# Refining a nanobody against a PqqD family protein

The starting design is a nanobody that rests mainly through its CDR2 and CDR3 loops on a PqqD family protein from Propionibacteriaceae. All structures and outcomes here are computed predictions, not measurements.

Target sequence: MPDRYEVEELRDHYYIIRGREDGDLAETRVFVDPAVLADLRIEGVSAPDVVTTTIDYLLERQRIDDLPTQVDIEDVAAAYDDFAEHLRTRLGPAQG

Starting design: EVKLVESGGGLVQPGGSLRLSCAASGFTFSDYAMGWYRQTPGKQRDLVADIDKHGLLFYGDSVKGRFTISRDNTKNTVYLQMNSLKPEDTAVYYCAALGSFPLSETYWGQGTQVTVSS

Here is the predicted structure of the unmutated complex.
């Protein structure tokens, strides 16, 4: 469950996630390649929404302070067979 | 055992150039994002540049256009070409094998001193 993390845009398509677990600060850089989004058939969504949805997905599986220094959404998709469908379901044309 | 060994640091005048190298062993080099960080006394390590396993590059704003990161997967080596050096670039430069999903652990070299002084 993702609580108390913040998302900041660093540069084009790069975002920093900052959060705390048991008082320890954790930072992760997330890269959201537009070409990868196109390949995953993710339409009509903002990159910050992709970032938060990806981080929430990973946090269902691990603690925020266990996230690696870098996350590329292409690598998440390669590691988890259902990741692309998860993004499409959460961020599809009826996105919030 | 993961091992990162930096070399190429030294004393250089403003406007000069240096090329740093980082020789890596103990892991599958081509699977890791690699980076250079720098640190001055009393401050946190700052990202200088990184390059992921696909060749995607990122530079800190203060070095963009002056520094170039590259990697040679056949030599297990990452490089930092530093041009137009300024006194503000004076720091200890660290090579890092960055924790990149799905791997969470980051490994660090011992550092090499770069001093830019007239």
């Amino acid at each position: 469950m993702p609580d108390r993390y913040e998302v900041e845009e660093l540069r084009d398509h790069y975002y920093i996630i900052r959060g705390r677990e048991d008082g320890d600060l954790a930072e992760t850089r997330v890269f959201v390649d537009p070409a990868v989004l196109a390949d995953l058939r993710i339409e009509g969504v903002s990159a910050p929404d992709v970032v938060t949805t990806t981080i929430d997905y990973l946090l269902e599986r691990q603690r925020i302070d266990d996230l690696p220094t870098q996350v590329d959404i292409e690598d998440v998709a390669a590691a988890y067979d259902d990741f692309a469908e998860h993004l499409r379901t959460r961020l599809g044309p009826a996105q919030g | 055992e993961v091992k990162l060994v930096e070399s190429g640091g030294g004393l250089v005048q403003p406007g000069g150039s240096l090329r740093l190298s980082c020789a890596a062993s103990g892991f599958t080099f081509s699977d890791y994002a690699m980076g250079w960080y720098r640190q001055t006394p009393g401050k946190q390590r700052d990202l200088v540049a990184d390059i992921d396993k696909h060749g995607l590059l990122f530079y800190g704003d203060s070095v963009k256009g002056r520094f170039t990161i590259s990697r040679d997967n056949t030599k297990n080596t990452v490089y930092l070409q530093m041009n137009s050096l300024k006194p503000e670039d004076t720091a200890v430069y660290y090579c890092a094998a960055l924790g990149s999903f799905p791997l969470s652990e980051t490994y660090w070299g011992q550092g090499t001193q770069v001093t830019v002084s007239s």

Numbering is sequential along each chain rather than by an antibody scheme, and residues are the binder's unless marked as the target's.

CDR2 covers the target's strands: Phe58 lies against target Leu10, Tyr14 and Arg29, while Asp50 and Lys53 form salt bridges with target Arg29 and Asp75, respectively. In CDR3, Gly99 makes backbone hydrogen bonds with target Thr69 and Gln70. Phe101 occupies a largely hydrophobic patch formed by target Leu58, Pro68, Val71, Asp75, Val76, Ala79 and Tyr80.

Each step makes swaps in the baseline, the best design so far.

## Step 1

How does Phe101→Ile fare against the target compared with the baseline?

Result: It is predicted to fare about equally.

The smaller isoleucine touches only target Asp75 and Ala79, and the backbone hydrogen bonds from positions 99 and 101 disappear. The contacts do not explain why this costs so little. The baseline stays.

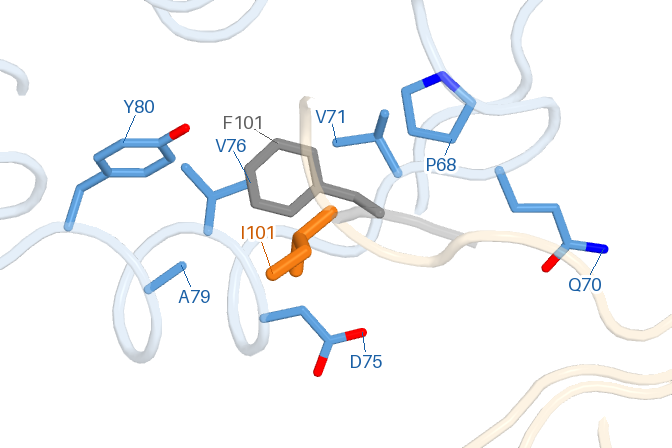
Phe101→Ile near target Pro68, Asp75 and Ala79, with the old side chain gray, the new one orange and target residues blue. Dashes in these pictures mark polar contacts in a single prediction; some don't hold up in repeat predictions, and the text doesn't count them.

## Step 2

Judge Asp52→Lys/Phe58→Gln/Tyr59→Gln: does binding drop?

Result: Yes, predicted binding drops.

The variant cannot be placed reliably on the target. Of the replaced residues, only Phe58 has steady contacts, so losing its ring is a plausible cause, though Lys52 might also repel target Arg29. The swaps are discarded.

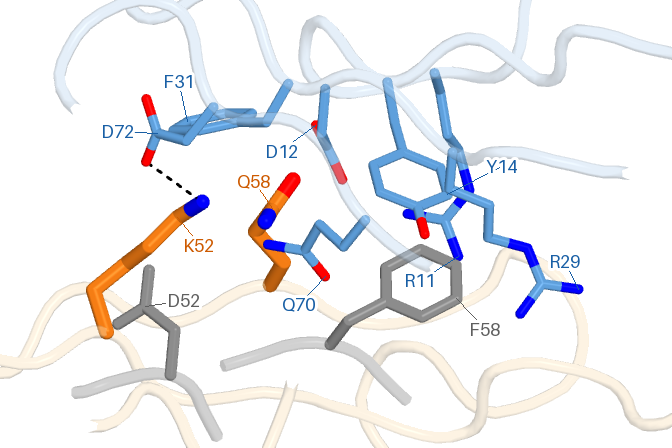
Phe58→Gln and Asp52→Lys near target Tyr14, Arg29 and Phe31.

## Step 3

Does Ala33→Arg/His54→Phe/Leu57→Val/Phe101→Glu give better affinity than the baseline has?

Result: No, computed affinity is poorer.

Again, no trustworthy arrangement emerges. Glu101 would bring a negative charge into the hydrophobic patch beside target Asp75, and Arg33 may crowd target Gln70, where alanine fits. Neither explanation is tested alone, and the baseline stands.

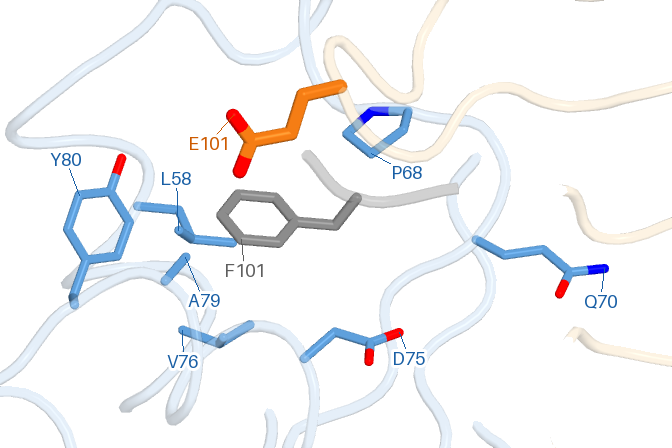
Phe101→Glu laid onto the earlier design's pose, near target Pro68, Asp75 and Val76.

## Step 4

Is Asp52→Thr/Leu56→Val harmful or helpful to the complex?

Result: Helpful, as modelled.

Asp52 has no steady partner, whereas Thr52 both hydrogen-bonds to target Tyr14 and rests against it. Val56 keeps leucine's contact with that tyrosine and adds target Asp12. Threonine's hydroxyl and methyl groups probably suit a partner that is both polar and aromatic, although either swap could supply the gain. Both enter the baseline.

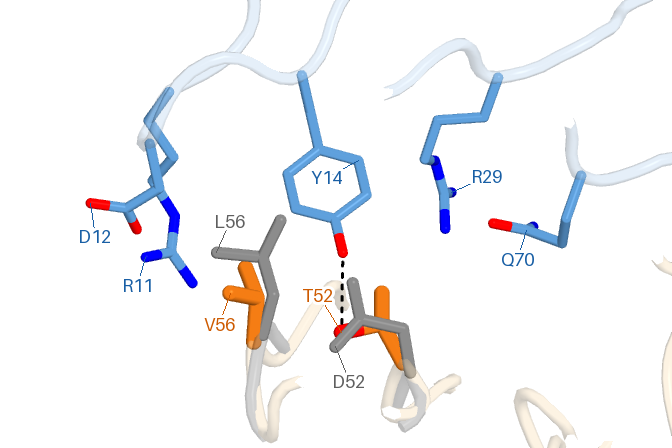
Leu56→Val and Asp52→Thr near target Asp12 and Tyr14, with the old binder laid onto the new pose.

## Step 5

Is Phe29→Val/Leu57→Glu/Phe101→Ile/Ser104→Pro harmful or helpful?

Result: Helpful, the prediction suggests.

Binder position 29 stays out of contact, and position 57 keeps its backbone hydrogen bond to target Arg11. Ile101 covers less than phenylalanine, retaining target Leu58, Pro68, Asp75 and Val76. Pro104 only grazes target Asp66 and Pro68, where serine sits closer, and Gly99 loses its bond to target Thr69.

These contacts do not explain the gain, though proline might usefully stiffen CDR3. All four swaps carry forward.

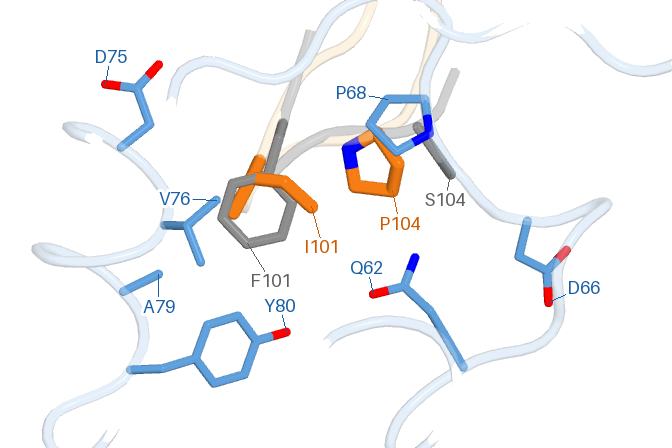
Phe101→Ile and Ser104→Pro near target Asp66, Pro68, Asp75 and Val76.

## Step 6

If Glu57→Leu goes into the binder, is the complex more or less stable?

Result: It is expected to be about equally stable.

Either residue bonds to target Arg11 through its backbone, which probably explains why the side chain matters little. This reversal also suggests that Glu57 does not drive the previous gain. The baseline keeps it.

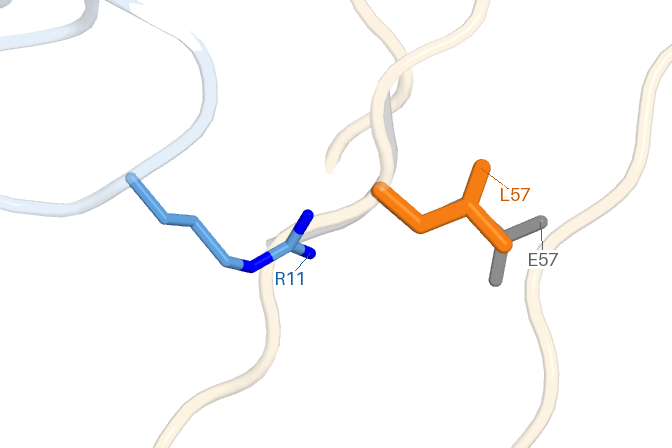
Glu57→Leu beside target Arg11.

## Step 7

How does Ser100→Tyr fare compared with the baseline?

Result: About equally, by prediction.

Serine brushes target Pro68 and Gln70, while the longer tyrosine reaches target Asp75. Gly99 gains a backbone hydrogen bond to target Gln70, but Leu98 loses contact with that residue and Ile101 with target Asp75. Gains and losses may cancel. Ser100 stays.

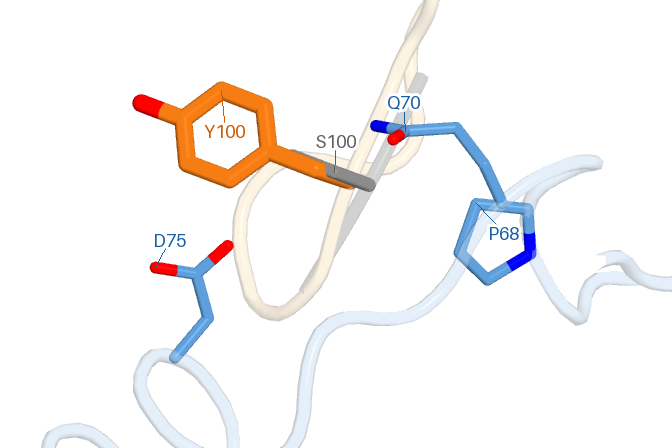
Ser100→Tyr near target Pro68, Gln70 and Asp75.

## Step 8

Judge Lys53→Phe/Val56→Ile/Phe58→Leu/Pro102→Leu: does binding drop?

Result: Yes, modelled binding drops.

Uncharged Phe53 cannot keep lysine's salt bridges to target Asp72 and Asp75, and His54 trades its hydrogen bond with target Asp72 for one with target Tyr14. The binder's new Leu58 misses that tyrosine. Ile56 adds target Asp12, and position 102 shifts from target Ala79 to Asp75. The lost charge pairing and ring contact probably outweigh the additions. Nothing carries forward.

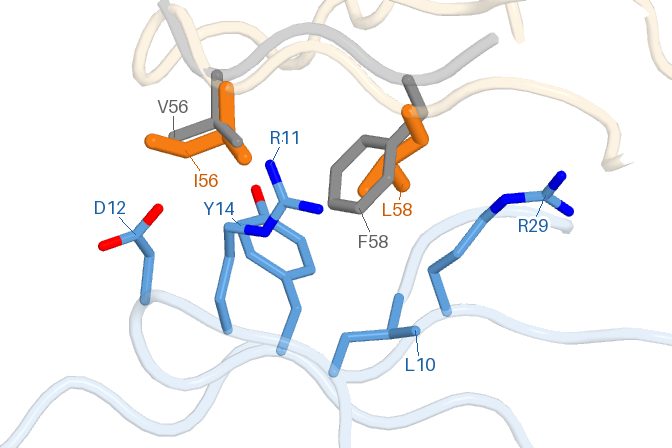
Phe58→Leu and Val56→Ile near target Leu10, Asp12, Tyr14 and Arg29.

## Step 9

Does Ser100→Asn/Pro102→Lys/Thr106→Phe improve on the baseline's affinity?

Result: Yes, predicted affinity is better.

Phe106 lies against target Thr69, where threonine has no steady contact in this baseline. Asn100 remains peripheral, and Lys102 gives up proline's contact with target Ala79. Meanwhile, Gly99 regains its backbone bond to target Thr69, and Ile101 reaches target Val71. The broad ring may help seat CDR3, but its effect is not isolated. All three swaps join the baseline.

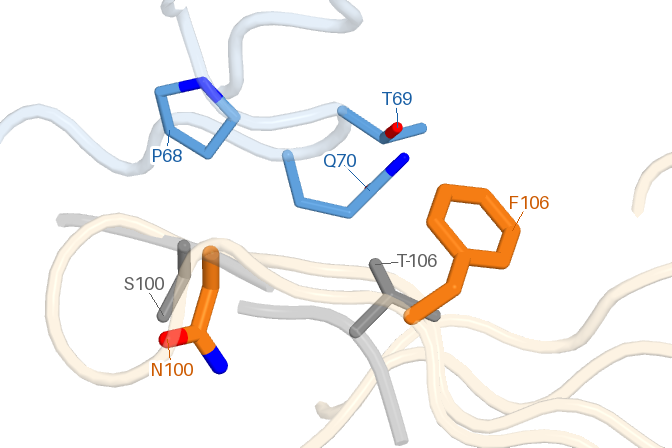
Ser100→Asn and Thr106→Phe along target Pro68, Thr69 and Gln70.

## Step 10

Is Thr52→Leu/Phe58→Ile/Asn100→Ser harmful or helpful to the complex?

Result: Harmful, as computed.

Leu52 touches target Tyr14 and Arg29 but lacks threonine's hydrogen-bonding hydroxyl. Ile58 loses target Arg11 and Tyr14, while position 100 changes little. Links from Lys53, His54 and Glu57 to target Asp75, Asp72 and Arg11, respectively, also break. New ones, from His54 to target Tyr14 and Lys102 to target Asp75, apparently cannot compensate. The baseline holds.

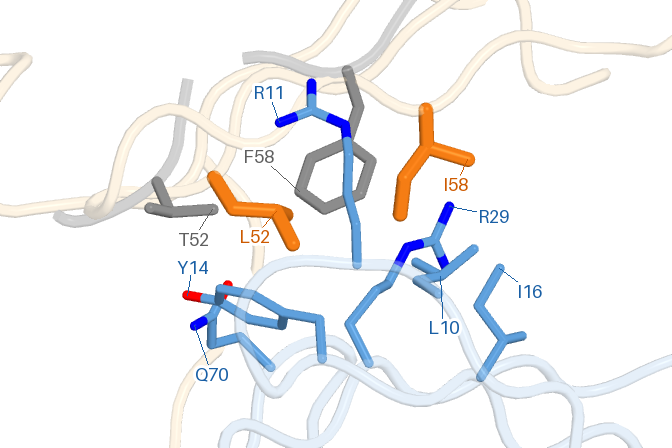
Phe58→Ile and Thr52→Leu near target Leu10, Tyr14 and Arg29.

## Step 11

Is Asn100→Thr/Ile101→Leu/Phe106→Thr harmful or helpful?

Result: Harmful, the prediction suggests.

Of isoleucine's partners, Leu101 keeps only target Val76. Thr106 merely skims target Thr69, position 100 stays marginal, and Gly99 loses its backbone pairing. Leucine branches differently from isoleucine and may fit the patch less well, though removing Phe106 could also loosen the loop. The swaps are dropped.

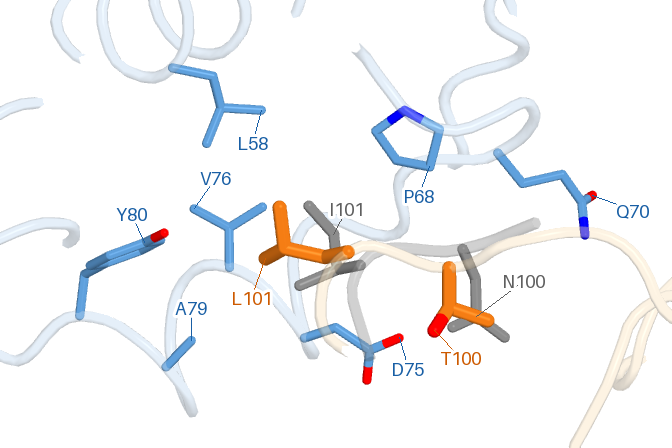
Ile101→Leu and Asn100→Thr near target Pro68, Gln70 and Val76.

## Step 12

If Phe58→Val/Phe106→His goes in, is the complex more or less stable?

Result: It is expected to be less stable.

The short Val58 touches target Ile16 instead of target Leu10, Arg11, Tyr14 and Arg29, and the more polar His106 hardly meets target Thr69. Lys53, His54 and Glu57 lose the same links as in step 10, and His54 turns to target Tyr14. Phe58 may therefore help position all of CDR2. The baseline is unchanged.

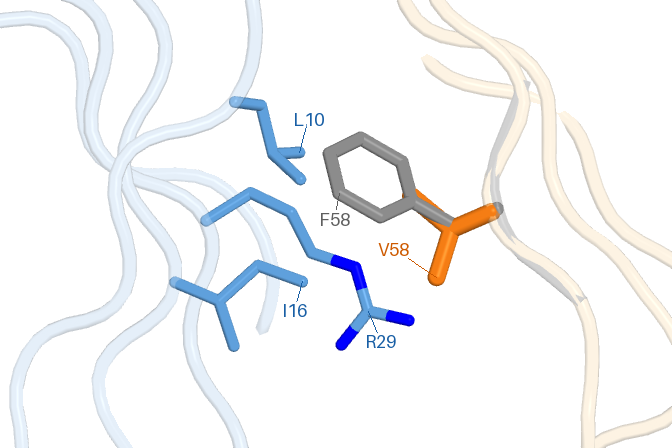
Phe58→Val near target Leu10, Ile16 and Arg29, with the old binder laid onto the new pose.

## Step 13

How does Phe58→Tyr/Leu98→Tyr/Ile101→Thr fare compared with the baseline?

Result: It is predicted to fare far worse.

Tyr58 adds just a hydroxyl, yet retains only target Leu10, and Thr52 loses its bond to target Tyr14. Thr101 exchanges hydrophobic packing for a hydrogen bond to the backbone of target Asp75. Tyr98 keeps leucine's partners, and Lys53 gains a salt bridge to target Glu74. Making both hydrophobic anchors more polar is the likely problem. No swap is kept.

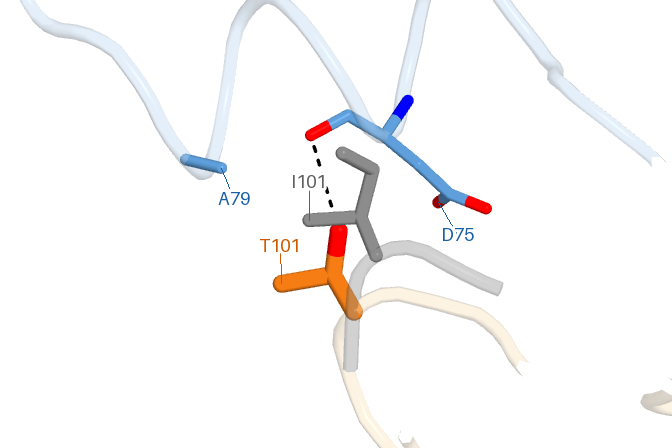
Ile101→Thr near target Asp75 and Ala79, with the old binder laid onto the new pose.

## Step 14

Judge Phe58→Trp/Lys102→Tyr: does binding drop?

Result: Yes, predicted binding drops sharply.

The variant has no dependable placement to inspect. Lys102 has no steady contact to lose, so suspicion falls on tryptophan, which may be too bulky for phenylalanine's site. Tyr102 could contribute too. The baseline remains.

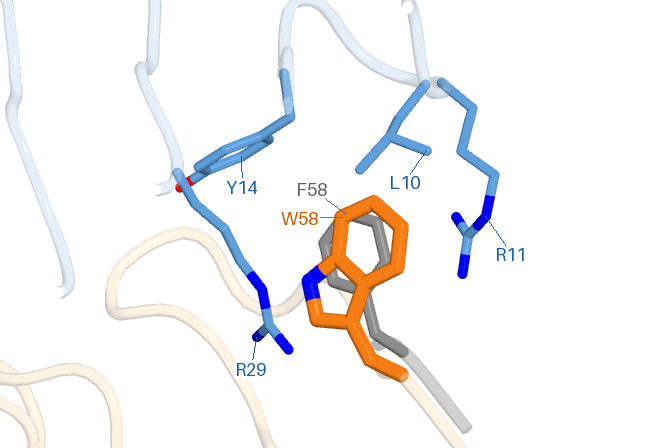
Phe58→Trp near target Leu10, Arg11, Tyr14 and Arg29.

## Step 15

Does Leu103→Asn give better affinity than the baseline has?

Result: Yes, computed affinity is better.

Neither residue steadily touches the target, and Leu98 loses contact with target Thr69, so the contacts offer no explanation. A polar side chain may simply suit this part of the loop. Asn103 is adopted.

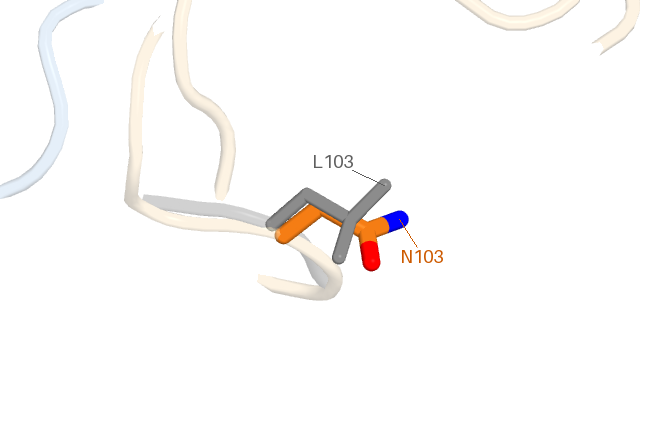
Leu103→Asn, with no target residue close enough to be drawn.

## Step 16

Is Ala33→Asn/Lys53→Asn/Phe58→Met/Leu98→Lys harmful or helpful to the complex?

Result: Very harmful, as modelled.

The swaps remove Lys53's charge and Phe58's ring, and put polar groups where Ala33 and Leu98 meet target Gln70. Any of these could matter, and no reliable structure emerges to distinguish them. All are discarded.

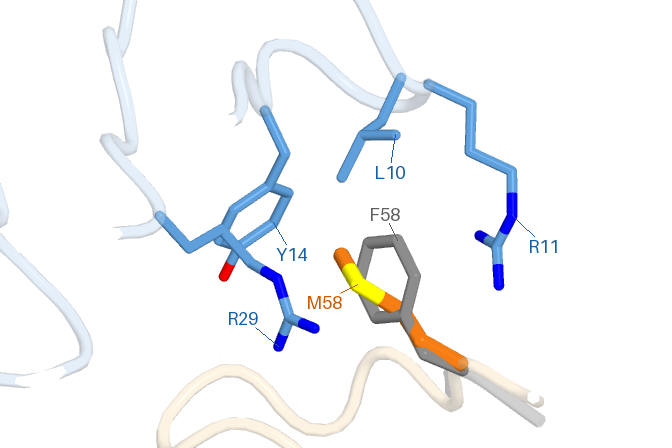
Phe58→Met near target Leu10, Arg11, Tyr14 and Arg29.

## What this target wants

The best design comes from step 15 and also carries the swaps of steps 4, 5 and 9. Its interface is modelled with confidence, and it is predicted to be far better than the start.

Final design: EVKLVESGGGLVQPGGSLRLSCAASGFTVSDYAMGWYRQTPGKQRDLVADITKHGVEFYGDSVKGRFTISRDNTKNTVYLQMNSLKPEDTAVYYCAALGNIKNPEFYWGQGTQVTVSS

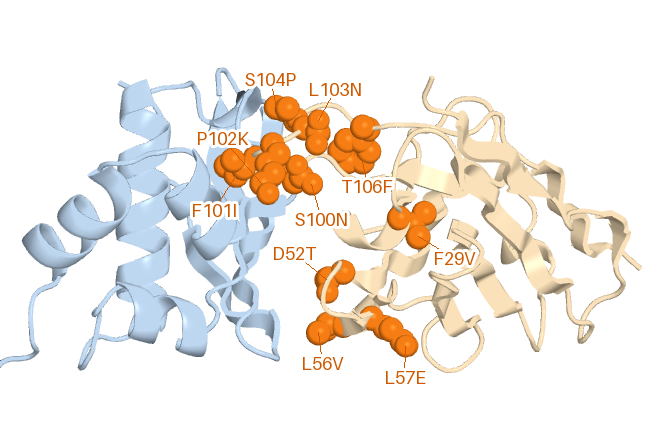
The final complex, with the target pale blue, the binder pale orange and side chains that differ from the start as orange spheres.

In CDR2, the predictions favor phenylalanine at position 58, against target Leu10, Tyr14 and Arg29. Every variant replacing it fares worse, though each carries other swaps too. They also favor compact Thr52 and Val56 at target Tyr14, and complementary polar groups: Asp50 for target Arg29, Lys53 for target Asp72 and Asp75, and His54 for target Asp72.

In CDR3, they favor isoleucine or phenylalanine at 101 for the hydrophobic patch, Gly99 paired with the backbone of target Thr69 and Gln70, and probably Phe106 over target Thr69. Nonpolar Leu98 joins CDR1's Ala33 at target Gln70. Positions 57 and 100 appear tolerant, and asparagine is preferred to leucine at 103.

The predictions, mostly from combined swaps, argue against resizing Phe58, neutralizing Lys53, removing Thr52's hydroxyl, enlarging Ala33, or placing leucine or a polar side chain at 101.